A tryptophan on one strand is the most distinctive residue of this site on a GAD-like domain-containing protein from Acinetobacter, where it keeps company with phenylalanines and charges of both signs. The binder is a nanobody, numbered sequentially along its chain. Structures and outcomes alike are computed, with nothing measured at the bench.

Target: MRKECIEIVIEEFGEPTHVHPTTEAILDKYTNILPSIIIDIWRHEGFCQFQNGLYYIVNPDEWQDVVDVWMENTPFEQLGKFYALARNAFGCIYIYNPDTGTKLTIDTILRTISGSIKGYFTEKEREITISGLFAMISKKRVEFEIDDKPIFKKAVKKLGPLGWYEMYAFEPAFALIGDAALTMDNLVKVDARVHMLLLRDLIDQPKIWSFNIEEDLKRIGTSLAEIAEKHRP

Starting nanobody: DVQLVESGGGVVQPGGSLRLSCVASGYDSEIDTMGWYRQAPGKEREKVAHINFRGIKSYADSAKGRFTISRDESKNTVYLQMNSLRPEDTAAYYCRATYLDDDDDYWGQGTLVTVSS

Here is the predicted structure of the unmutated complex.
Amino acid sequence: MRKECIEIVIEEFGEPTHVHPTTEAILDKYTNILPSIIIDIWRHEGFCQFQNGLYYIVNPDEWQDVVDVWMENTPFEQLGKFYALARNAFGCIYIYNPDTGTKLTIDTILRTISGSIKGYFTEKEREITISGLFAMISKKRVEFEIDDKPIFKKAVKKLGPLGWYEMYAFEPAFALIGDAALTMDNLVKVDARVHMLLLRDLIDQPKIWSFNIEEDLKRIGTSLAEIAEKHRP
Amino acid sequence: DVQLVESGGGVVQPGGSLRLSCVASGYDSEIDTMGWYRQAPGKEREKVAHINFRGIKSYADSAKGRFTISRDESKNTVYLQMNSLRPEDTAAYYCRATYLDDDDDYWGQGTLVTVSS
Repeated sequence: MRKECIEIVIEEFGEPTHVHPTTEAILDKYTNILPSIIIDIWRHEGFCQFQNGLYYIVNPDEWQDVVDVWMENTPFEQLGKFYALARNAFGCIYIYNPDTGTKLTIDTILRTISGSIKGYFTEKEREITISGLFAMISKKRVEFEIDDKPIFKKAVKKLGPLGWYEMYAFEPAFALIGDAALTMDNLVKVDARVHMLLLRDLIDQPKIWSFNIEEDLKRIGTSLAEIAEKHRP
Repeated sequence: DVQLVESGGGVVQPGGSLRLSCVASGYDSEIDTMGWYRQAPGKEREKVAHINFRGIKSYADSAKGRFTISRDESKNTVYLQMNSLRPEDTAAYYCRATYLDDDDDYWGQGTLVTVSS
């Protein structure tokens, strides 16, 4: 049965424009790594493309190289491994850490990492967080806007729809020329995984957009220690 | 409680510059947008500039080329650099914020900018 959070995605984006069915190997790999709600979503829906590339539900295996290099040497590295669950047309990857229940967004075009790191340690809290990761993703949140106007339809008209591994990006990159990059004239269609790795190489490290990062990381470390004490073998 | 505190307003001559600041506090969720609106006497409040959760900037036509919005990495402070000021820029300038998990708009009390010869 389709999860309620996916019904909300379908209401927002329509039915998938392309689906890659999952495999038993992928389900078996992640059954003991990720919360069961994610496994159930993949079993029922597979991996999905919506609106010819505006939004995707992704296989973490295909994006792990990108996630790992973007998270390296950030304060978030101490939280453990992050897995990609979704991405958009414009270089955002929506990632999840099963050890703390933390969800973050990597924005490869604007070279930021953002999100809440409050820690979500119970199974119910993790289900709410994952449901929110999918259900709170709106067209506004996945779109790229120039002058408050979404550009996805214009991008499709100019460059064609996105394939499974494609994204829209700007050349020259934002990391090189700043806001001047962000125009329709600079918009290109590229292989997303290759391009996101190239964008990482242009910077020393991503800029972090999160309130009270140091205090929140300390609080999460204390909570993890308390959980470990309760379950000491 | 959410608080937005503006500063940097004042009186300048035409062609002058001012830098406005807005510090947000009291909310423990992600900011959706943060930026500036203004209201001149007898006129409706209008957008000047804002920056969204991704860092994408947007400007009213009247501000383009003269004003620059920016933020610090903590995302709890935004700045409006106003250059080439004109008498028609005279207004109360209000900081506005929205948050990703909240439908409400939050507003500061305003800071007055006066451009007079």

At the outset, the binder's framework rests on that tryptophan, Trp209, CDR1 and CDR3 meet the target's basic Lys140 and Arg141, and CDR2 reaches its Phe144 and several aspartates.

The first variant makes two CDR1 replacements, I31V and D32H, where Ile31 packs against target Phe211 and Asp32 forms a salt bridge with target Lys140. With both in place, the target is predicted to be engaged better, and they are carried forward. Val31 has no steady contact, but His32 lies against Lys140 and hydrogen-bonds to target Glu145. Binder Glu30 also gains a salt bridge to Arg141, so the benefit may be shared.

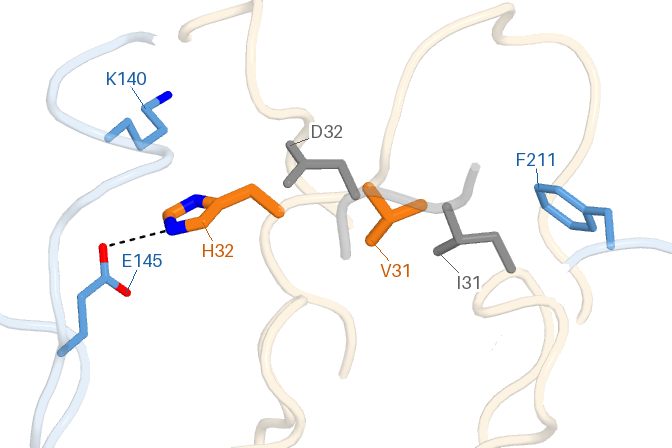
D32H and I31V near Lys140, Glu145 and Phe211, with old side chains gray, new ones orange and target residues blue. Throughout, dashed lines are the polar contacts of just the one model drawn; a bond that most other predictions lack is treated as absent in the text.

R54F and S58N alter CDR2. Arg54 hydrogen-bonds to the target's Phe90 backbone, pairs with Asp107 and packs on Phe144, while Ser58 only grazes target Asp147 and Asp148. For predicted binding, the pair is strongly detrimental. No reliable pose emerges, plausibly because phenylalanine can supply neither of arginine's polar interactions.

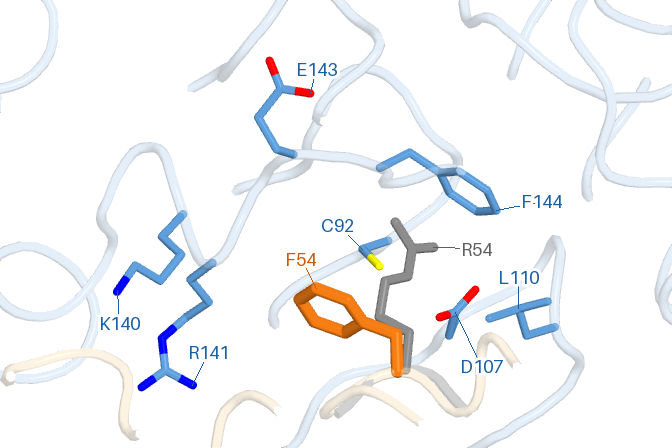
R54F overlaid on the earlier pose, near target Phe144, Asp107 and Cys92.

H32K, N52S and L100Y span all three loops. His32 contacts target Lys140 and Glu145, Asn52 brushes Glu145, and Leu100 packs against Lys140 and Arg141. The trio is expected to weaken the complex greatly. The pose is too uncertain to interpret, though a lysine beside target Lys140 could be repelled.

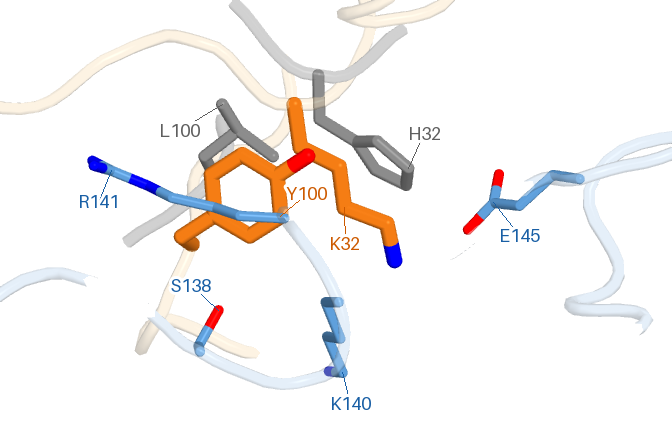
L100Y and H32K near target Lys140, Arg141 and Glu145.

H32D and L100F revisit two of those positions, both against target Lys140. This is likely an improvement, and it becomes the best design so far. Asp32 restores the salt bridge, and Phe100 packs on Lys140 and Arg141. An aromatic face suits their long, positively charged side chains, but neither replacement can be credited alone.

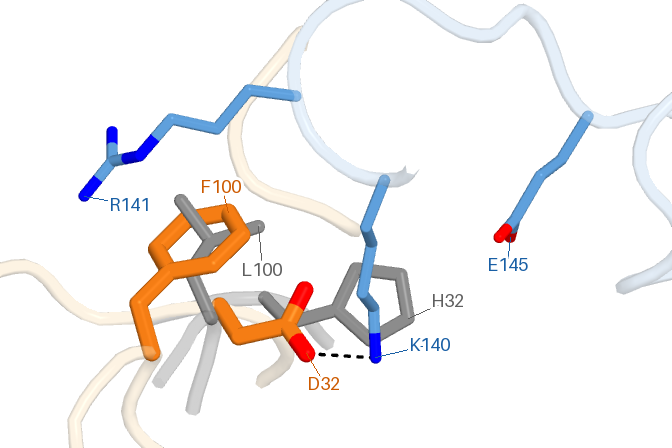
L100F and H32D beside target Lys140, Arg141 and Glu145.

S29G changes a CDR1 serine with no steady contact, and D101S a CDR3 aspartate that skims target Met136. The modelled target is engaged about as well as by the best design so far, which stays. Neither new residue makes a lasting contact, consistent with peripheral positions.

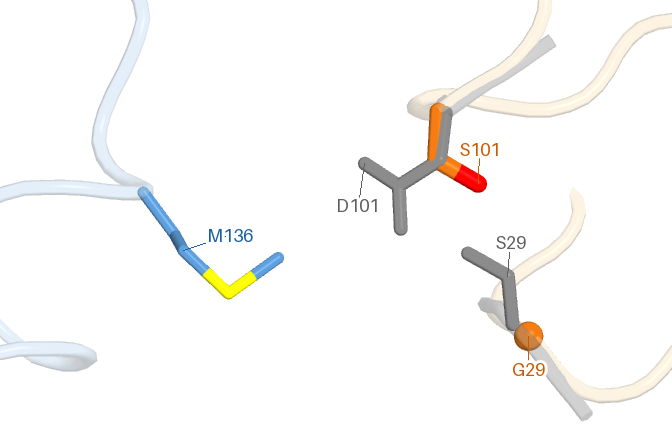
D101S and S29G, with target Met136.

S58H replaces a serine now hydrogen-bonded to target Asp148, and D101V the aspartate near Met136. For predicted binding, they are detrimental. His58 packs against target Asp147 and Asp148, and Val101 against Met136, but the serine's bond is gone and binder Phe100 leaves Lys140. The added packing apparently does not repay those losses.

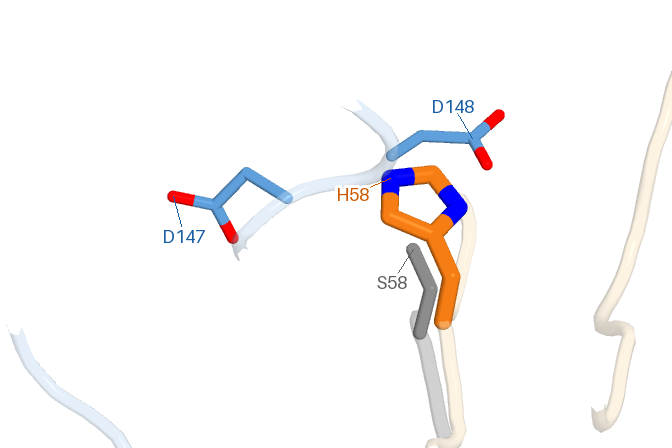
S58H beside target Asp147 and Asp148.

The peripheral S29G and D101S return, joined by D32H, which removes the aspartate paired with target Lys140. The combination is expected to strengthen the complex, and all three are kept. His32 packs on Lys140, the backbone of binder Tyr99 hydrogen-bonds to that lysine, and binder His50 packs and bonds with target Asp148. Since the other two were neutral without it, histidine appears to make the difference in this background, perhaps by letting the loops settle around Lys140.

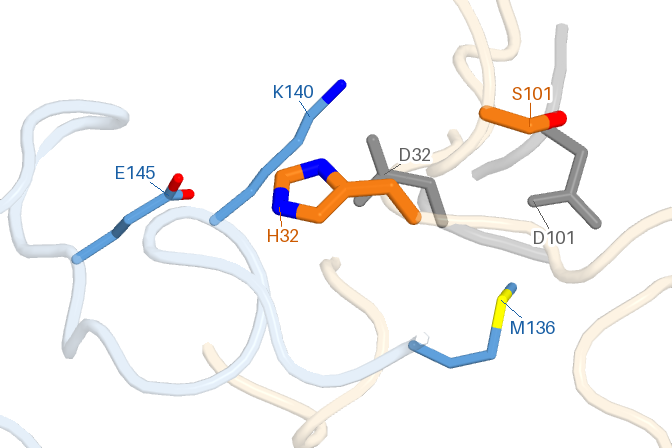
D32H and D101S with target Lys140, Glu145 and Met136.

S58G and F100L trim the serine bonded to target Asp148 and the ring lying on Lys140 and Arg141. This is likely a major setback. Leu100 still touches both basic residues, but Gly58 holds nothing, and binder Lys47 loses its salt bridge to Asp148. A loosened grip on that aspartate may contribute.

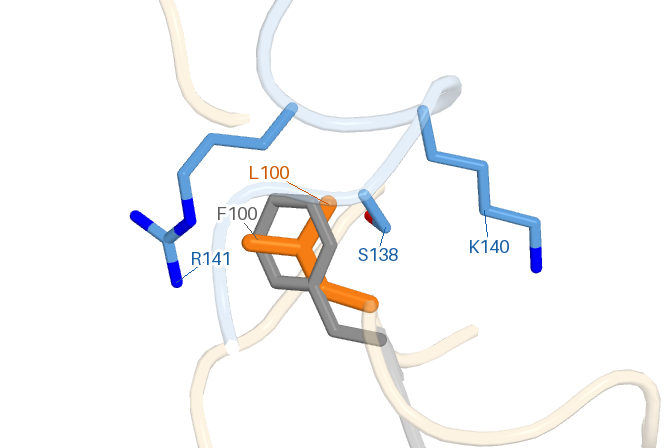
F100L near target Ser138, Lys140 and Arg141.

T33M, F53S and K57E come together. Thr33 in CDR1 grazes target Glu145; in CDR2, Phe53 packs on target Arg141 and Lys57 pairs with target Asp179. With these in place, predicted engagement is far worse than for the best design so far. Met33 and Ser53 make no steady contact, and Glu57 scarcely reaches Asp179. Lost aromatic packing and an acid facing an acid are both plausible causes.

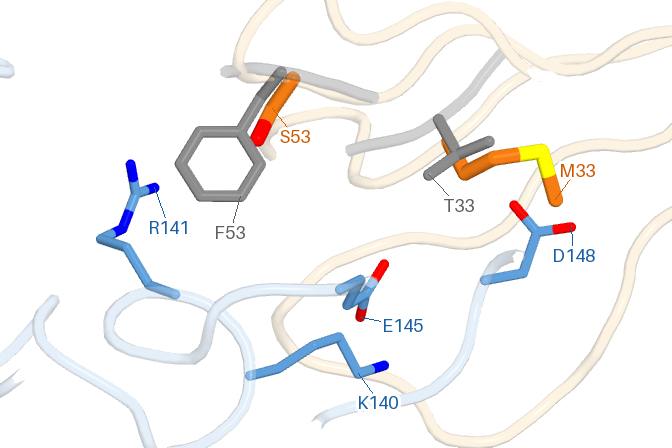
F53S and T33M near target Arg141, Lys140, Glu145 and Asp148.

S58N and F100Y modestly enlarge the residues touching target Asp148 and the Lys140–Arg141 pair. For predicted binding, they are severely detrimental. No dependable pose remains to explain why. Both replacements also appeared in earlier variants that fared badly, but neither has been tested alone.

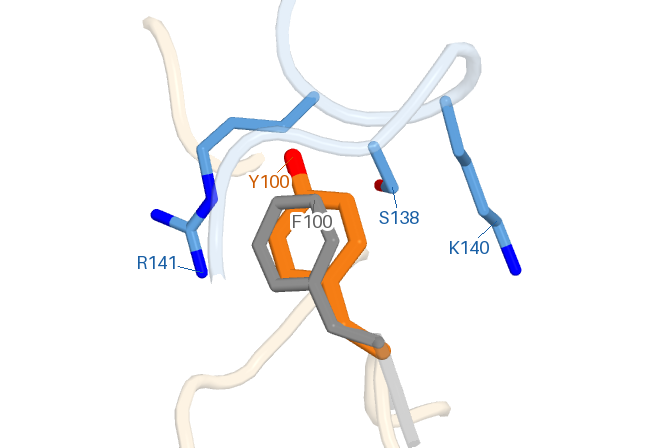
F100Y near target Ser138, Lys140 and Arg141.

Within CDR3, F100L replaces the ring on target Lys140 and Arg141, while S101D and D104N change residues without steady contacts. The set is expected to weaken the complex. Leu100 keeps both partners, Asp101 and Asn104 find none, and binder Ser58 loses its bond to Asp148. Leucine may cover the basic pair less well, though the other replacements cloud that inference.

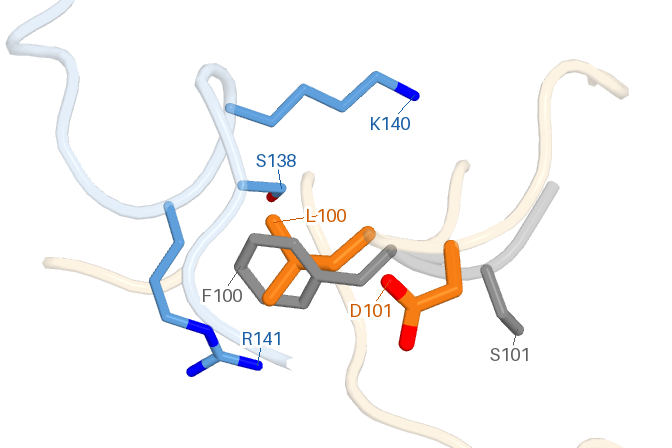
F100L and S101D near target Ser138, Lys140 and Arg141.

N52H in CDR2 and D102W in CDR3 replace residues that lightly touch target Glu145 and Lys140, respectively. They are likely a large setback. No trustworthy pose is found; such slight contacts hardly explain it, although the bulkier rings might crowd the interface.

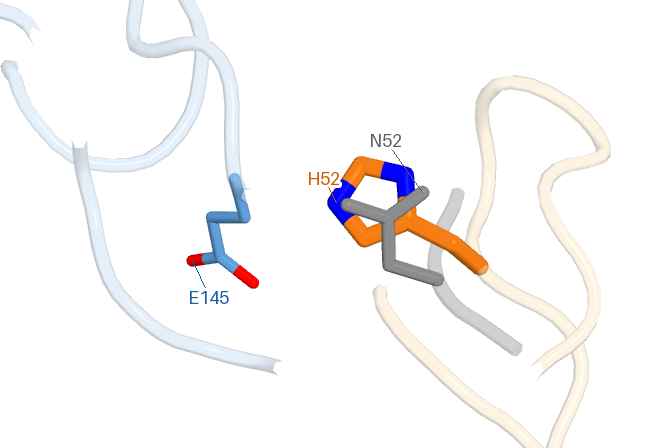
N52H beside target Glu145.

R54S and I56F alter the arginine that meets target Phe90, Asp107 and Phe144, and the isoleucine packed on target Leu110 and Phe144. The target is predicted to be engaged far worse than by the best design so far. The binder's placement becomes uncertain. Serine lacks arginine's reach and charge, and phenylalanine may fit poorly in isoleucine's place.

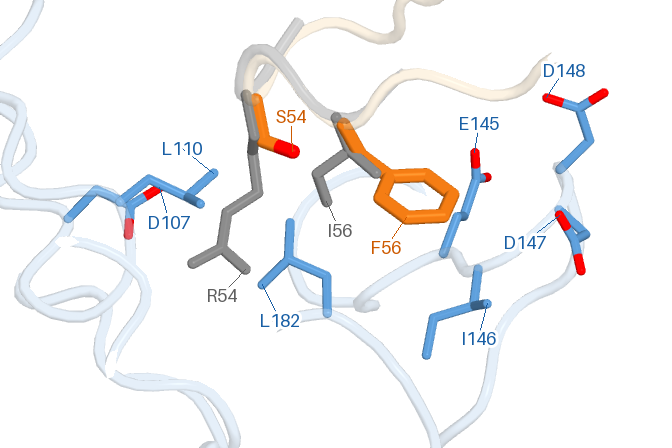
R54S and I56F overlaid on the earlier pose, near target Asp107, Leu110 and Asp148.

E30F removes the CDR1 glutamate paired with target Arg141, and R54P the arginine paired with target Asp107. For predicted binding, they are highly detrimental, again leaving no credible pose. Neither newcomer can form a salt bridge, and proline may also distort CDR2.

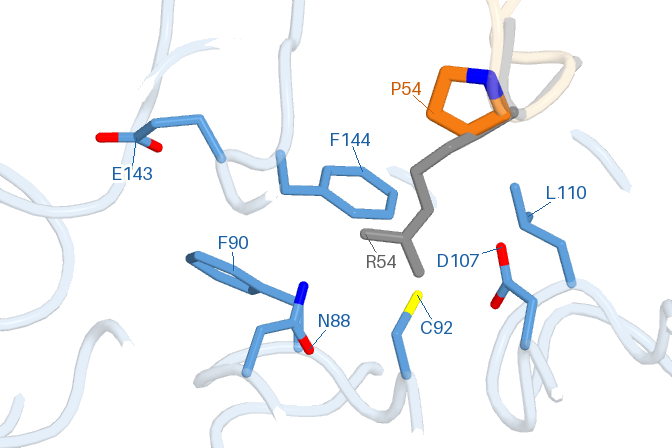
R54P overlaid on the earlier pose, near target Phe90, Asp107 and Phe144.

The best design overall carries S29G, I31V, D32H, L100F and D101S. It is predicted to bind far better than the starting nanobody, with moderate confidence in the interface.

Final nanobody: DVQLVESGGGVVQPGGSLRLSCVASGYDGEVHTMGWYRQAPGKEREKVAHINFRGIKSYADSAKGRFTISRDESKNTVYLQMNSLRPEDTAAYYCRATYFSDDDDYWGQGTLVTVSS

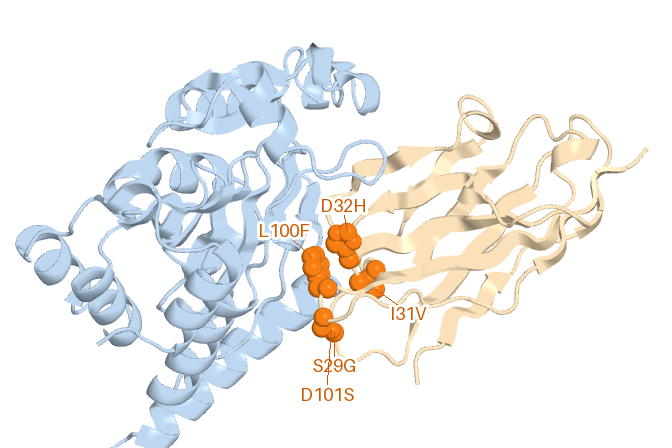
The final complex, with the target pale blue, the binder pale orange and side chains that differ from the start as orange spheres.

The predictions favor covering the target's Lys140 and Arg141 with rings, namely binder His32, Phe53 and Phe100, with Glu30 supplying a countercharge. They favor arginine at binder position 54, reaching target Asp107 and the Phe90 backbone, and Ile56 beside it on target Leu110 and Phe144. Target Asp148 is served by the binder's small hydroxyl-bearing Ser58, along with His50 and Lys47, and target Asp179 by Lys57. The framework's packing on Trp209 persists but is untested.

What to avoid is less certain, because the replacements always came in groups. Still, every variant that replaces binder Arg54, Ser58 or Asn52, or puts tyrosine at position 100, is predicted to bind worse, as are both that return Phe100 to leucine.